Scientist: The target is the copper chaperone PCu(A)C from a Hyphomicrobiales bacterium, possibly just one domain of it, and the binder is a 75-residue minibinder.

Target sequence: MSLALVATRTPSAAETTSAPQSRIEKIAMTPSGGAEYSIGNLHITAPWMRATPKGASVASGYMTITNMGSERDRLLSIESDIATTVEVHEMSQSGEIMKMRPLEKPLEIAPGGVVELKPSGYHLMFSHLKQGVNEGDKVRITMVFEKAGKIEIELAASGIAAKGPSGAPMMQDGKM

Starting binder: QGKSPAEIEAELRDLASQYAEIQLMLLWANGVKGPEIDRAKLASMASTPEEHEKVMLREHQKILREIEELKRARQ

Structure prediction before any mutation:
């Protein structure tokens, strides 16, 4: 029984992790404050979603996509087992009127650019949910990019009023 | 002691924006094209964030019932 794990096993944290170093090219790292993924020239950070109210049939998901390469990429499609469809939509506001519409073209990630999917902006819209989302759940999605290819990532569900993946302010933080 | 009026107002506008997002998504998912929501109207339905959340949950349930009724009428 007693093992020598003493040494440590790690301060804990670890024992589980491993960076999901699948054999893919990655250097996918263990999340430290949010998950990070790489495929081709794209870096995806802070994938999250809000928990859903009871009875909700829709949900929204968020992340940041950075293109480190010299060519434009496009997000062609998204799928998830928890919803019939997942699409990119854009919220916009003119005065006090809020509107939402799907993108007419695939979401583009310019060379060297950053695209944020965030509340009150671009977001993933999950339609016809097959199950609710609770805080702490991880929801798997598959994304297909025109140049970078296909990747599966997890969105971490935060509380229903969250504005970011862990909600906590950063270090010096206050929040902001 | 508590929050200032400006802080309460900002919180009410944040909540109204969140519920407007949910209402827009529900309408779109159920076939309403080009939905629009007046955020100021939602924010004005209550004077505290706690009251606002209760009112918005009722509005959410009302929308769900109306959608269900429309689905039945198509039978």
């Amino acid at each position: 029984m007693s093992l020598a794990l003493v040494a440590t096993r790690t301060p804990s944290a670890a024992e589980t992790t491993s960076a999901p170093q699948s054999r893919i090219e990655k250097i996918a790292m263990t999340p430290s404050g949010g998950a990070e993924y790489s495929i081709g020239n794209l870096h995806i950070t802070a994938p999250w979603m809000r928990a859903t109210p009871k009875g909700a049939s829709v949900a929204s998901g968020y992340m940041t996509i950075t293109n480190m390469g010299s060519e434009r990429d496009r997000l062609l499609s998204i799928e998830s087992d928890i919803a019939t469809t997942v699409e990119v939509h854009e919220m916009s506001q003119s005065g006090e009127i809020m509107k939402m519409r799907p993108l007419e073209k695939p979401l583009e990630i310019a060379p060297g650019g950053v695209v944020e999917l965030k509340p009150s902006g671009y977001h993933l819209m999950f339609s016809h949910l097959k199950q609710g989302v609770n805080e702490g759940d991880k929801v798997r999605i598959t994304m297909v990019f025109e140049k970078a290819g296909k990747i599966e990532i997890e969105l971490a569900a935060s509380g229903i009023a969250a504005k970011g993946p862990s909600g906590a302010p950063m270090m010096q933080d206050g929040k902001m | 002691q508590g929050k200032s009026p400006a802080e309460i107002e900002a919180e009410l506008r944040d909540l109204a924006s969140q519920y407007a997002e949910i209402q827009l998504m529900l309408l779109w998912a159920n076939g309403v094209k080009g939905p629009e929501i007046d955020r100021a109207k939602l924010a004005s339905m209550a004077s505290t964030p706690e009251e606002h959340e209760k009112v918005m949950l009722r509005e959410h349930q009302k929308i769900l019932r109306e959608i269900e009724e429309l689905k039945r009428a198509r039978q």

What is the site like?

Colleague: It is a surface of strands and loops. The binder's first helix lies across the target's Met91, Met98, Met100 and Met125, and forms salt bridges with target Arg50, Glu96 and Lys163. All structures and outcomes here are computed, with no experiment behind them.

Scientist: Call the best design so far the parent. Binder Glu21, in helix 1, pairs with target Arg50, hydrogen-bonds to Ser120 and touches Met91 and Met98. How would you tag Glu21Trp: better, worse or tie?

Colleague: Far worse, by prediction. No reliable pose emerges, so there are no new contacts to read. A bulky indole probably fits poorly where a polar partner is needed.

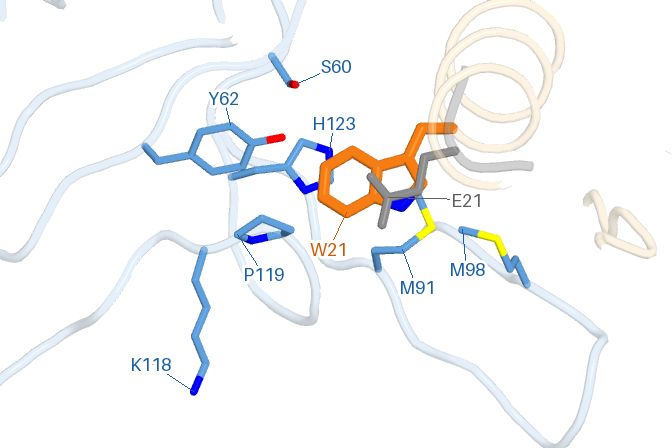
Glu21Trp, with the old side chain gray, the new one orange and target residues blue, including Met91, Met98 and Pro119. Dashes in these pictures mark polar contacts in a single prediction; the text counts only contacts that most of the models share.

Scientist: Binder Trp28, in helix 1, rests against target His89, Met100, Pro102 and Met125, while Asp38, in the binder's loop, touches target Ile97. If Trp28His + Asp38Glu were built, would it beat the parent?

Colleague: Probably not; it is predicted to fall short. Both positions keep their partners, though binder Ser17 loses target Met98. Histidine's smaller ring may bury less nonpolar surface, but this design cannot separate the substitutions.

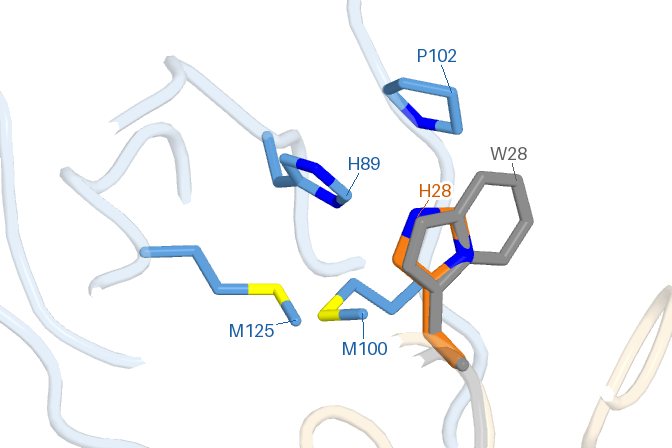
Trp28His beside target His89, Met100, Pro102 and Met125.

Scientist: Back at the binder glutamate that pairs with target Arg50, does Glu21Gln do anything to binding at all?

Colleague: Not really, it is modelled as neutral. Glutamine hydrogen-bonds to target Arg50 and the Pro119 backbone, and stays against Met91 and Met98. Hydrogen bonds from a similarly shaped side chain apparently stand in for the salt bridge.

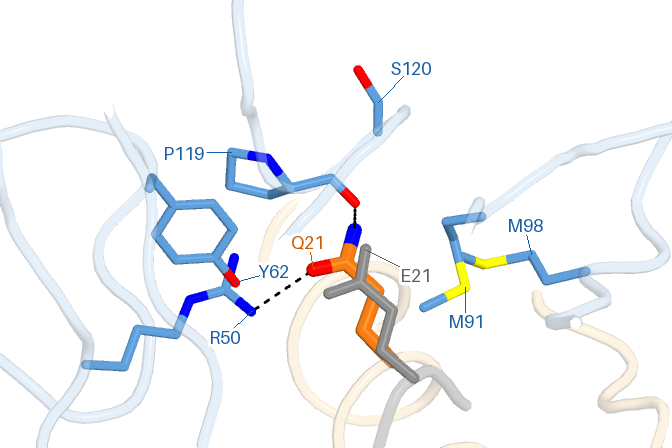
Glu21Gln with target Arg50, Pro119, Ser120 and their neighbours.

Scientist: Binder Ala40, in helix 2, touches target Glu96. If I dropped Ala40Ser from the panel, would I miss a better binder?

Colleague: No, it is predicted to bind about the same. Serine touches that glutamate too, and its hydroxyl seems to add nothing.

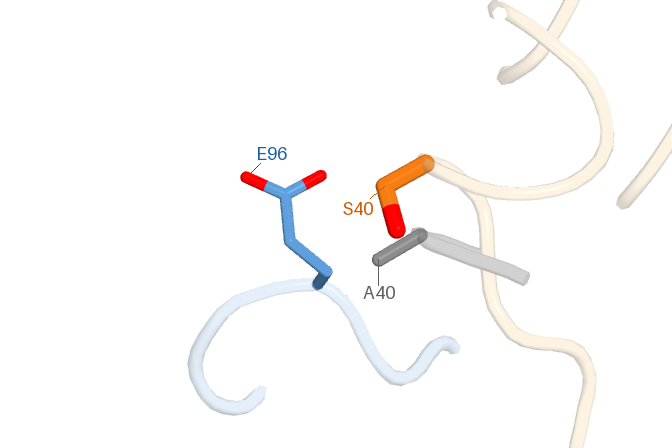
Ala40Ser next to target Glu96.

Scientist: Binder Ser17, in helix 1, lies against target Met98. Is Ser17Phe tolerated without loss of affinity?

Colleague: No, predicted affinity is lost. The ring reaches target Pro119 and Ser120 as well as Met98, while binder Glu21 loses a hydrogen bond to Ser120. It may crowd the neighbouring polar contacts.

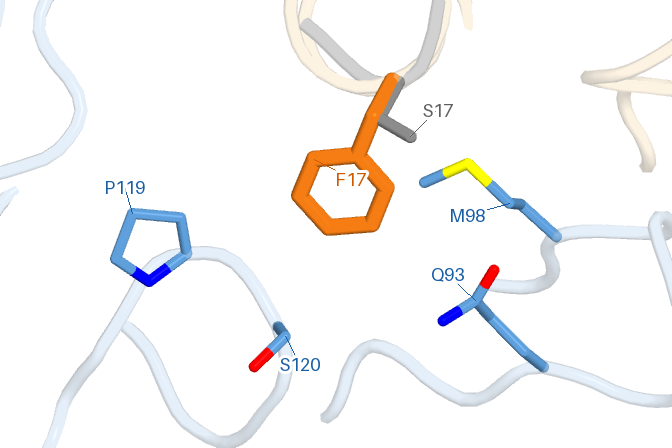
Ser17Phe near target Met98, Pro119 and Ser120, with the old binder laid onto the new pose.

Scientist: Take binder Asp38 alone, beside target Ile97. Is Asp38Glu expected to increase affinity?

Colleague: No; a decrease is expected. Glutamate still touches Ile97, and binder Ala40 even gains a backbone hydrogen bond to target Glu96, so the contacts don't explain it. The earlier double substitution's decline therefore cannot be pinned on Trp28His.

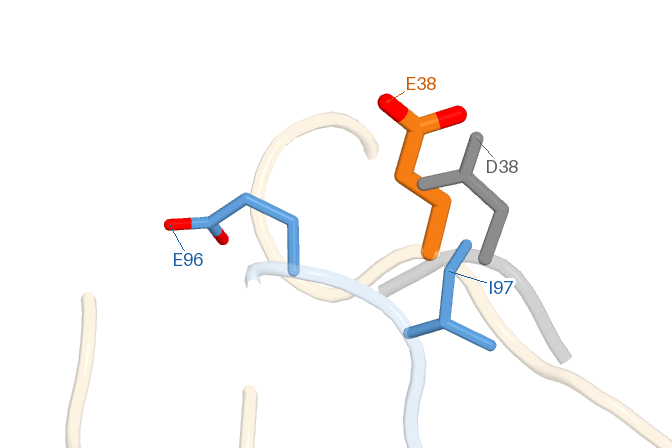
Asp38Glu beside target Glu96 and Ile97.

Scientist: Binder Gln23, in helix 1, has no lasting contact with the target. Is Gln23Phe better, worse or a tie?

Colleague: Far better in the predictions, and it becomes the parent. Phenylalanine makes no lasting target contact either, but binder helix 3 engages a target loop: His60 meets target Ala56, Gln61 hydrogen-bonds to the target's Lys54 backbone, and Leu64 meets target Gly55. Binder Ser17 loses target Met98. The ring may act within the binder, settling how its helices sit together.

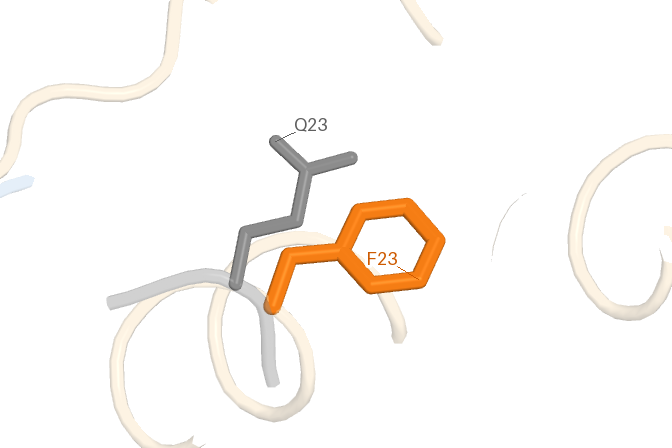
Gln23Phe, with no target residue close enough to be drawn.

Scientist: Binder Ala20, in helix 1, sits against target Met98. Assuming Ala20Thr were built, would it beat this parent?

Colleague: Probably not; its computed binding is weaker. Threonine keeps Met98 and binder Ile22 gains target Pro53, but binder Gln18 loses target Lys163, and binder Glu36 loses its salt bridge to target Lys99. A beta-branched residue may suit this close helical contact less well.

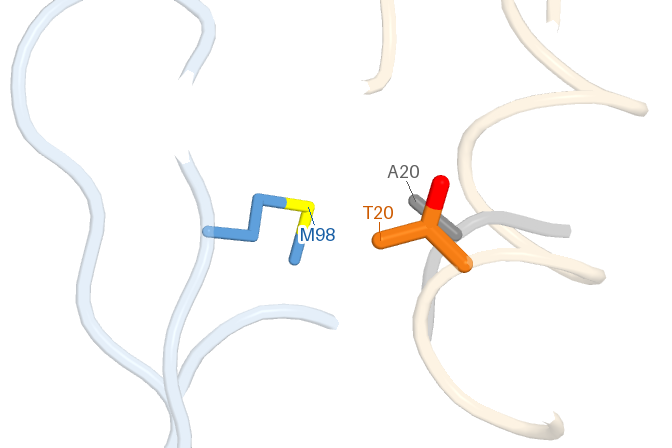
Ala20Thr against target Met98.

Scientist: Binder Arg13, in helix 1, forms a salt bridge with target Glu96. Does Arg13Lys affect binding at all?

Colleague: Not really, the prediction is neutral. Lysine holds no persistent target contact, which suggests that this bridge contributes little.

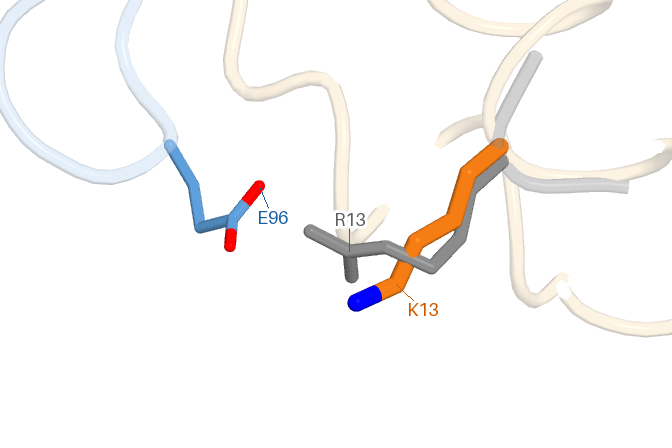
Arg13Lys with target Glu96.

Scientist: Glu21Lys replaces the binder's partner for target Arg50 and Ser120. Would dropping it mean missing a better binder?

Colleague: No, drop it; predicted binding declines sharply. Lysine still touches target Met91, Met98 and Pro119, and hydrogen-bonds to the Pro119 backbone, but puts a positive charge beside Arg50. Since neutral glutamine is tolerated, repulsion is a likelier cause than the missing salt bridge.

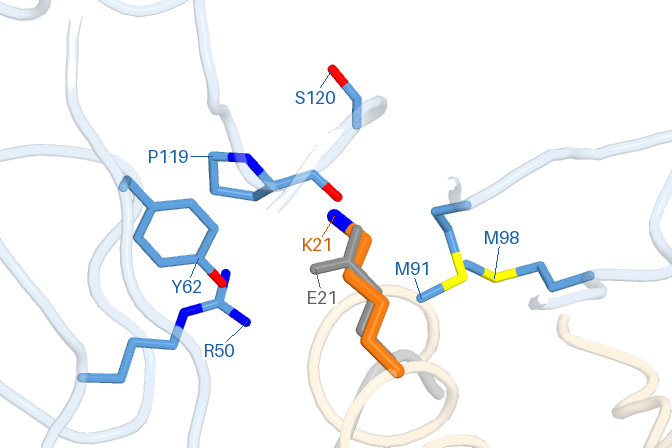
Glu21Lys with target Arg50, Met91, Met98 and Pro119.

Scientist: At the binder's loop contact with target Ile97, is Asp38Ser tolerated without loss of affinity?

Colleague: Yes, with predicted affinity about unchanged, so the parent stays. Serine only grazes target Glu96 and Ile97, while binder Ala40 gains a backbone hydrogen bond to Glu96. Neither aspartate's charge nor its contact appears essential.

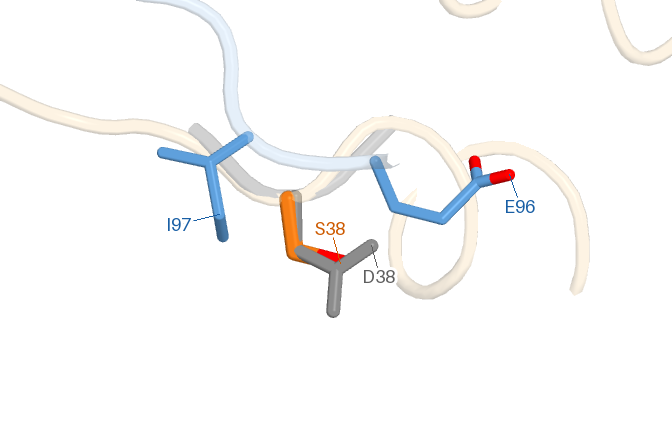
Asp38Ser near target Glu96 and Ile97.

Scientist: Binder His60, in helix 3, lies against target Pro53 and Ala56. Is His60Phe expected to increase affinity?

Colleague: Yes, an increase is expected, and this design becomes the parent. Phenylalanine keeps the same partners. Both are nonpolar, so a hydrophobic ring probably matches them better than a polar imidazole.

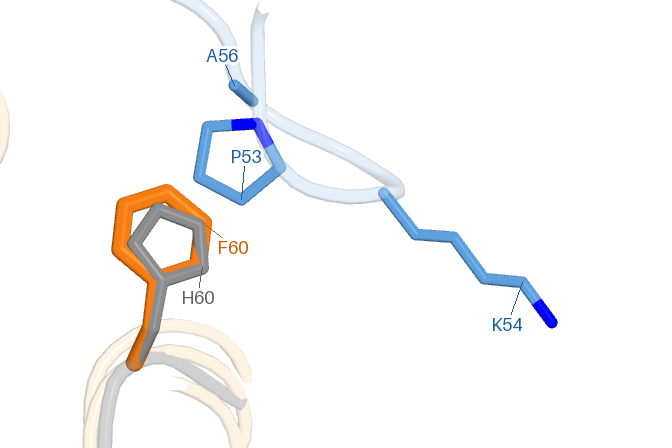
His60Phe near target Pro53, Lys54 and Ala56, with the old binder laid onto the new pose.

Scientist: Binder Met25, in helix 1, touches target Val58, Ala59, Ser60, Met100 and Met125, and binder Asp38 touches target Ile97. Which tag fits Met25Lys + Asp38Ser: better, worse or tie?

Colleague: Worse, as modelled. Lysine hydrogen-bonds to target Ser60 and Tyr62, but sits among methionines and near the positive Arg50. Serine again only brushes the target. Asp38Ser alone is neutral on the earlier parent, so the likelier cause is a charge in a largely hydrophobic spot.

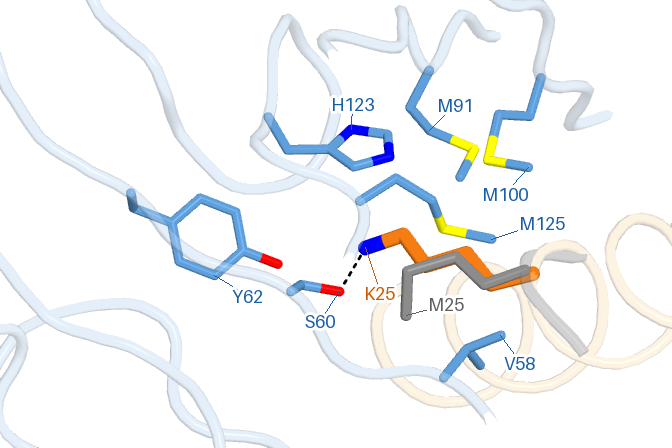
Met25Lys among target Ser60, Tyr62, Met100, His123 and Met125.

Scientist: In binder helix 1, Leu24 contacts target Met91, Met98, Lys99 and Met100, and Leu26 contacts target Val58. If built, would Leu24Tyr + Leu26Val beat the parent?

Colleague: Most likely, yes, according to the predictions, and both substitutions carry forward. Tyrosine keeps those partners and adds hydrogen bonds to the backbone of target Met98 and Met100, while valine just skims target Ser57 and Val58. The pose shifts: binder Met25 trades target Val58 and Ala59 for Met91 and His123, and binder Arg39 hydrogen-bonds to target Gln93. Tyrosine's ring and hydroxyl plausibly suit this strand, but neither substitution is assessed alone.

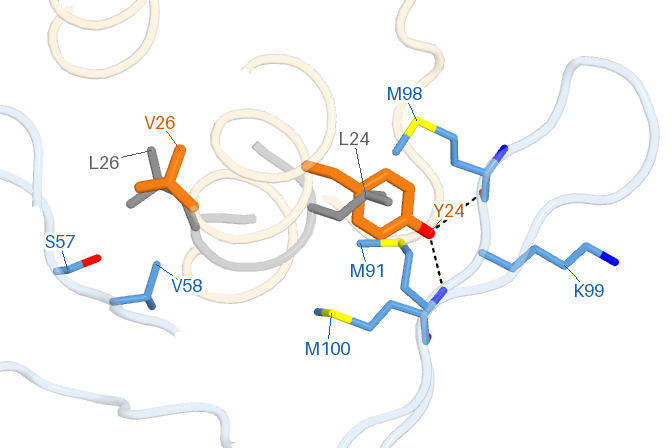
Leu24Tyr + Leu26Val with target Ser57, Val58, Met91, Met98, Lys99 and Met100.

Scientist: Binder Val26 now makes only glancing contact with target Ser57 and Val58. Does Val26Lys do anything to binding?

Colleague: Yes, it is predicted to weaken it greatly, leaving no dependable pose. A long, charged side chain may not fit where leucine and valine do, or may disturb the binder's own packing.

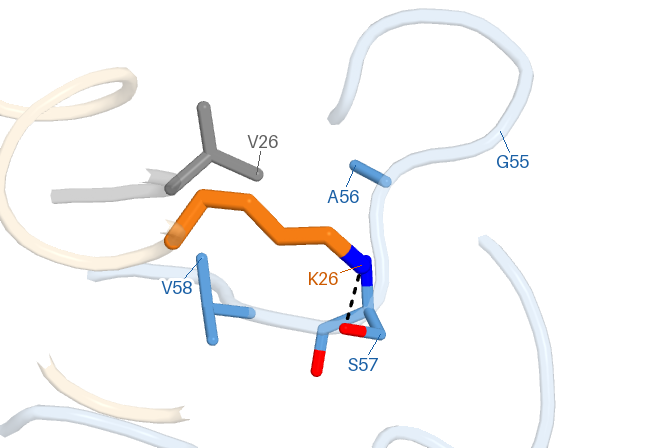
Val26Lys with target Gly55, Ala56, Ser57 and Val58.

Scientist: Ile37, in the binder's loop, has no stable target contact in this parent, and Leu57, in helix 3, grazes target Pro53 and Ile160. Would I miss a better binder by dropping Ile37Tyr + Leu57Tyr?

Colleague: No, drop it; computed binding falls steeply. Tyr37 scarcely reaches target Glu96, and Tyr57 holds no target contact. Binder Ala20 loses target Met98, and binder Gln61 loses its hydrogen bond to the target's Lys54 backbone. The larger rings may unsettle the helices, though either substitution could be responsible.

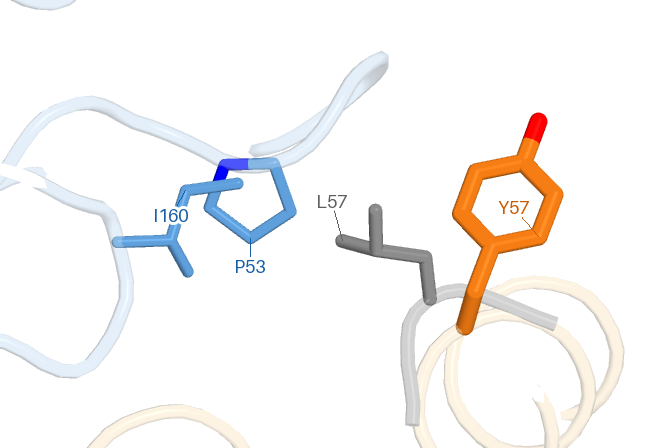
Leu57Tyr with target Pro53 and Ile160.

Scientist: Which design comes out best overall?

Colleague: The one carrying Gln23Phe + Leu24Tyr + Leu26Val + His60Phe. It is predicted to bind far better than the start, with a confidently modelled interface.

Final binder: QGKSPAEIEAELRDLASQYAEIFYMVLWANGVKGPEIDRAKLASMASTPEEHEKVMLREFQKILREIEELKRARQ

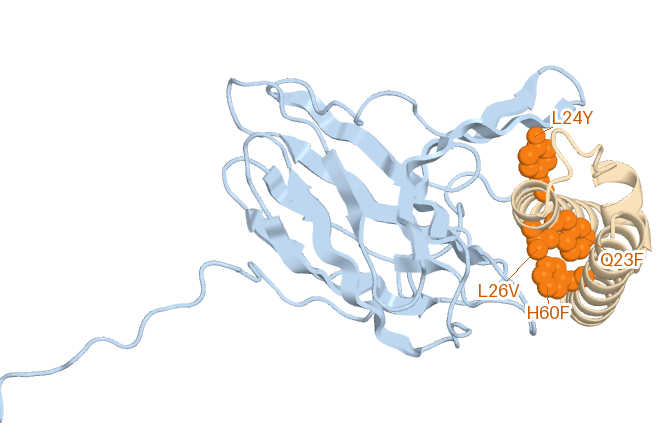
The final complex, with the target pale blue, the binder pale orange and side chains that differ from the start as orange spheres.

Scientist: So what does this target want from a binder?

Colleague: The predictions favor large, mostly hydrophobic side chains over the target's methionine-rich strands, here binder Tyr24, Met25 and Trp28, with tyrosine also bonding to the backbone. Facing target Arg50, they favor glutamate or glutamine at binder position 21, with small residues nearby at 17 and 20. They also favor phenylalanine at 60, against target Pro53 and Ala56, and at 23, where it seems to help indirectly. Lysine at 13, serine at 38 and serine at 40 make little difference.

They disfavor lysine at binder positions 21, 26 and probably 25, bulky rings at 17 or 21, threonine at 20, glutamate at 38, and tyrosines at 37 and 57 together.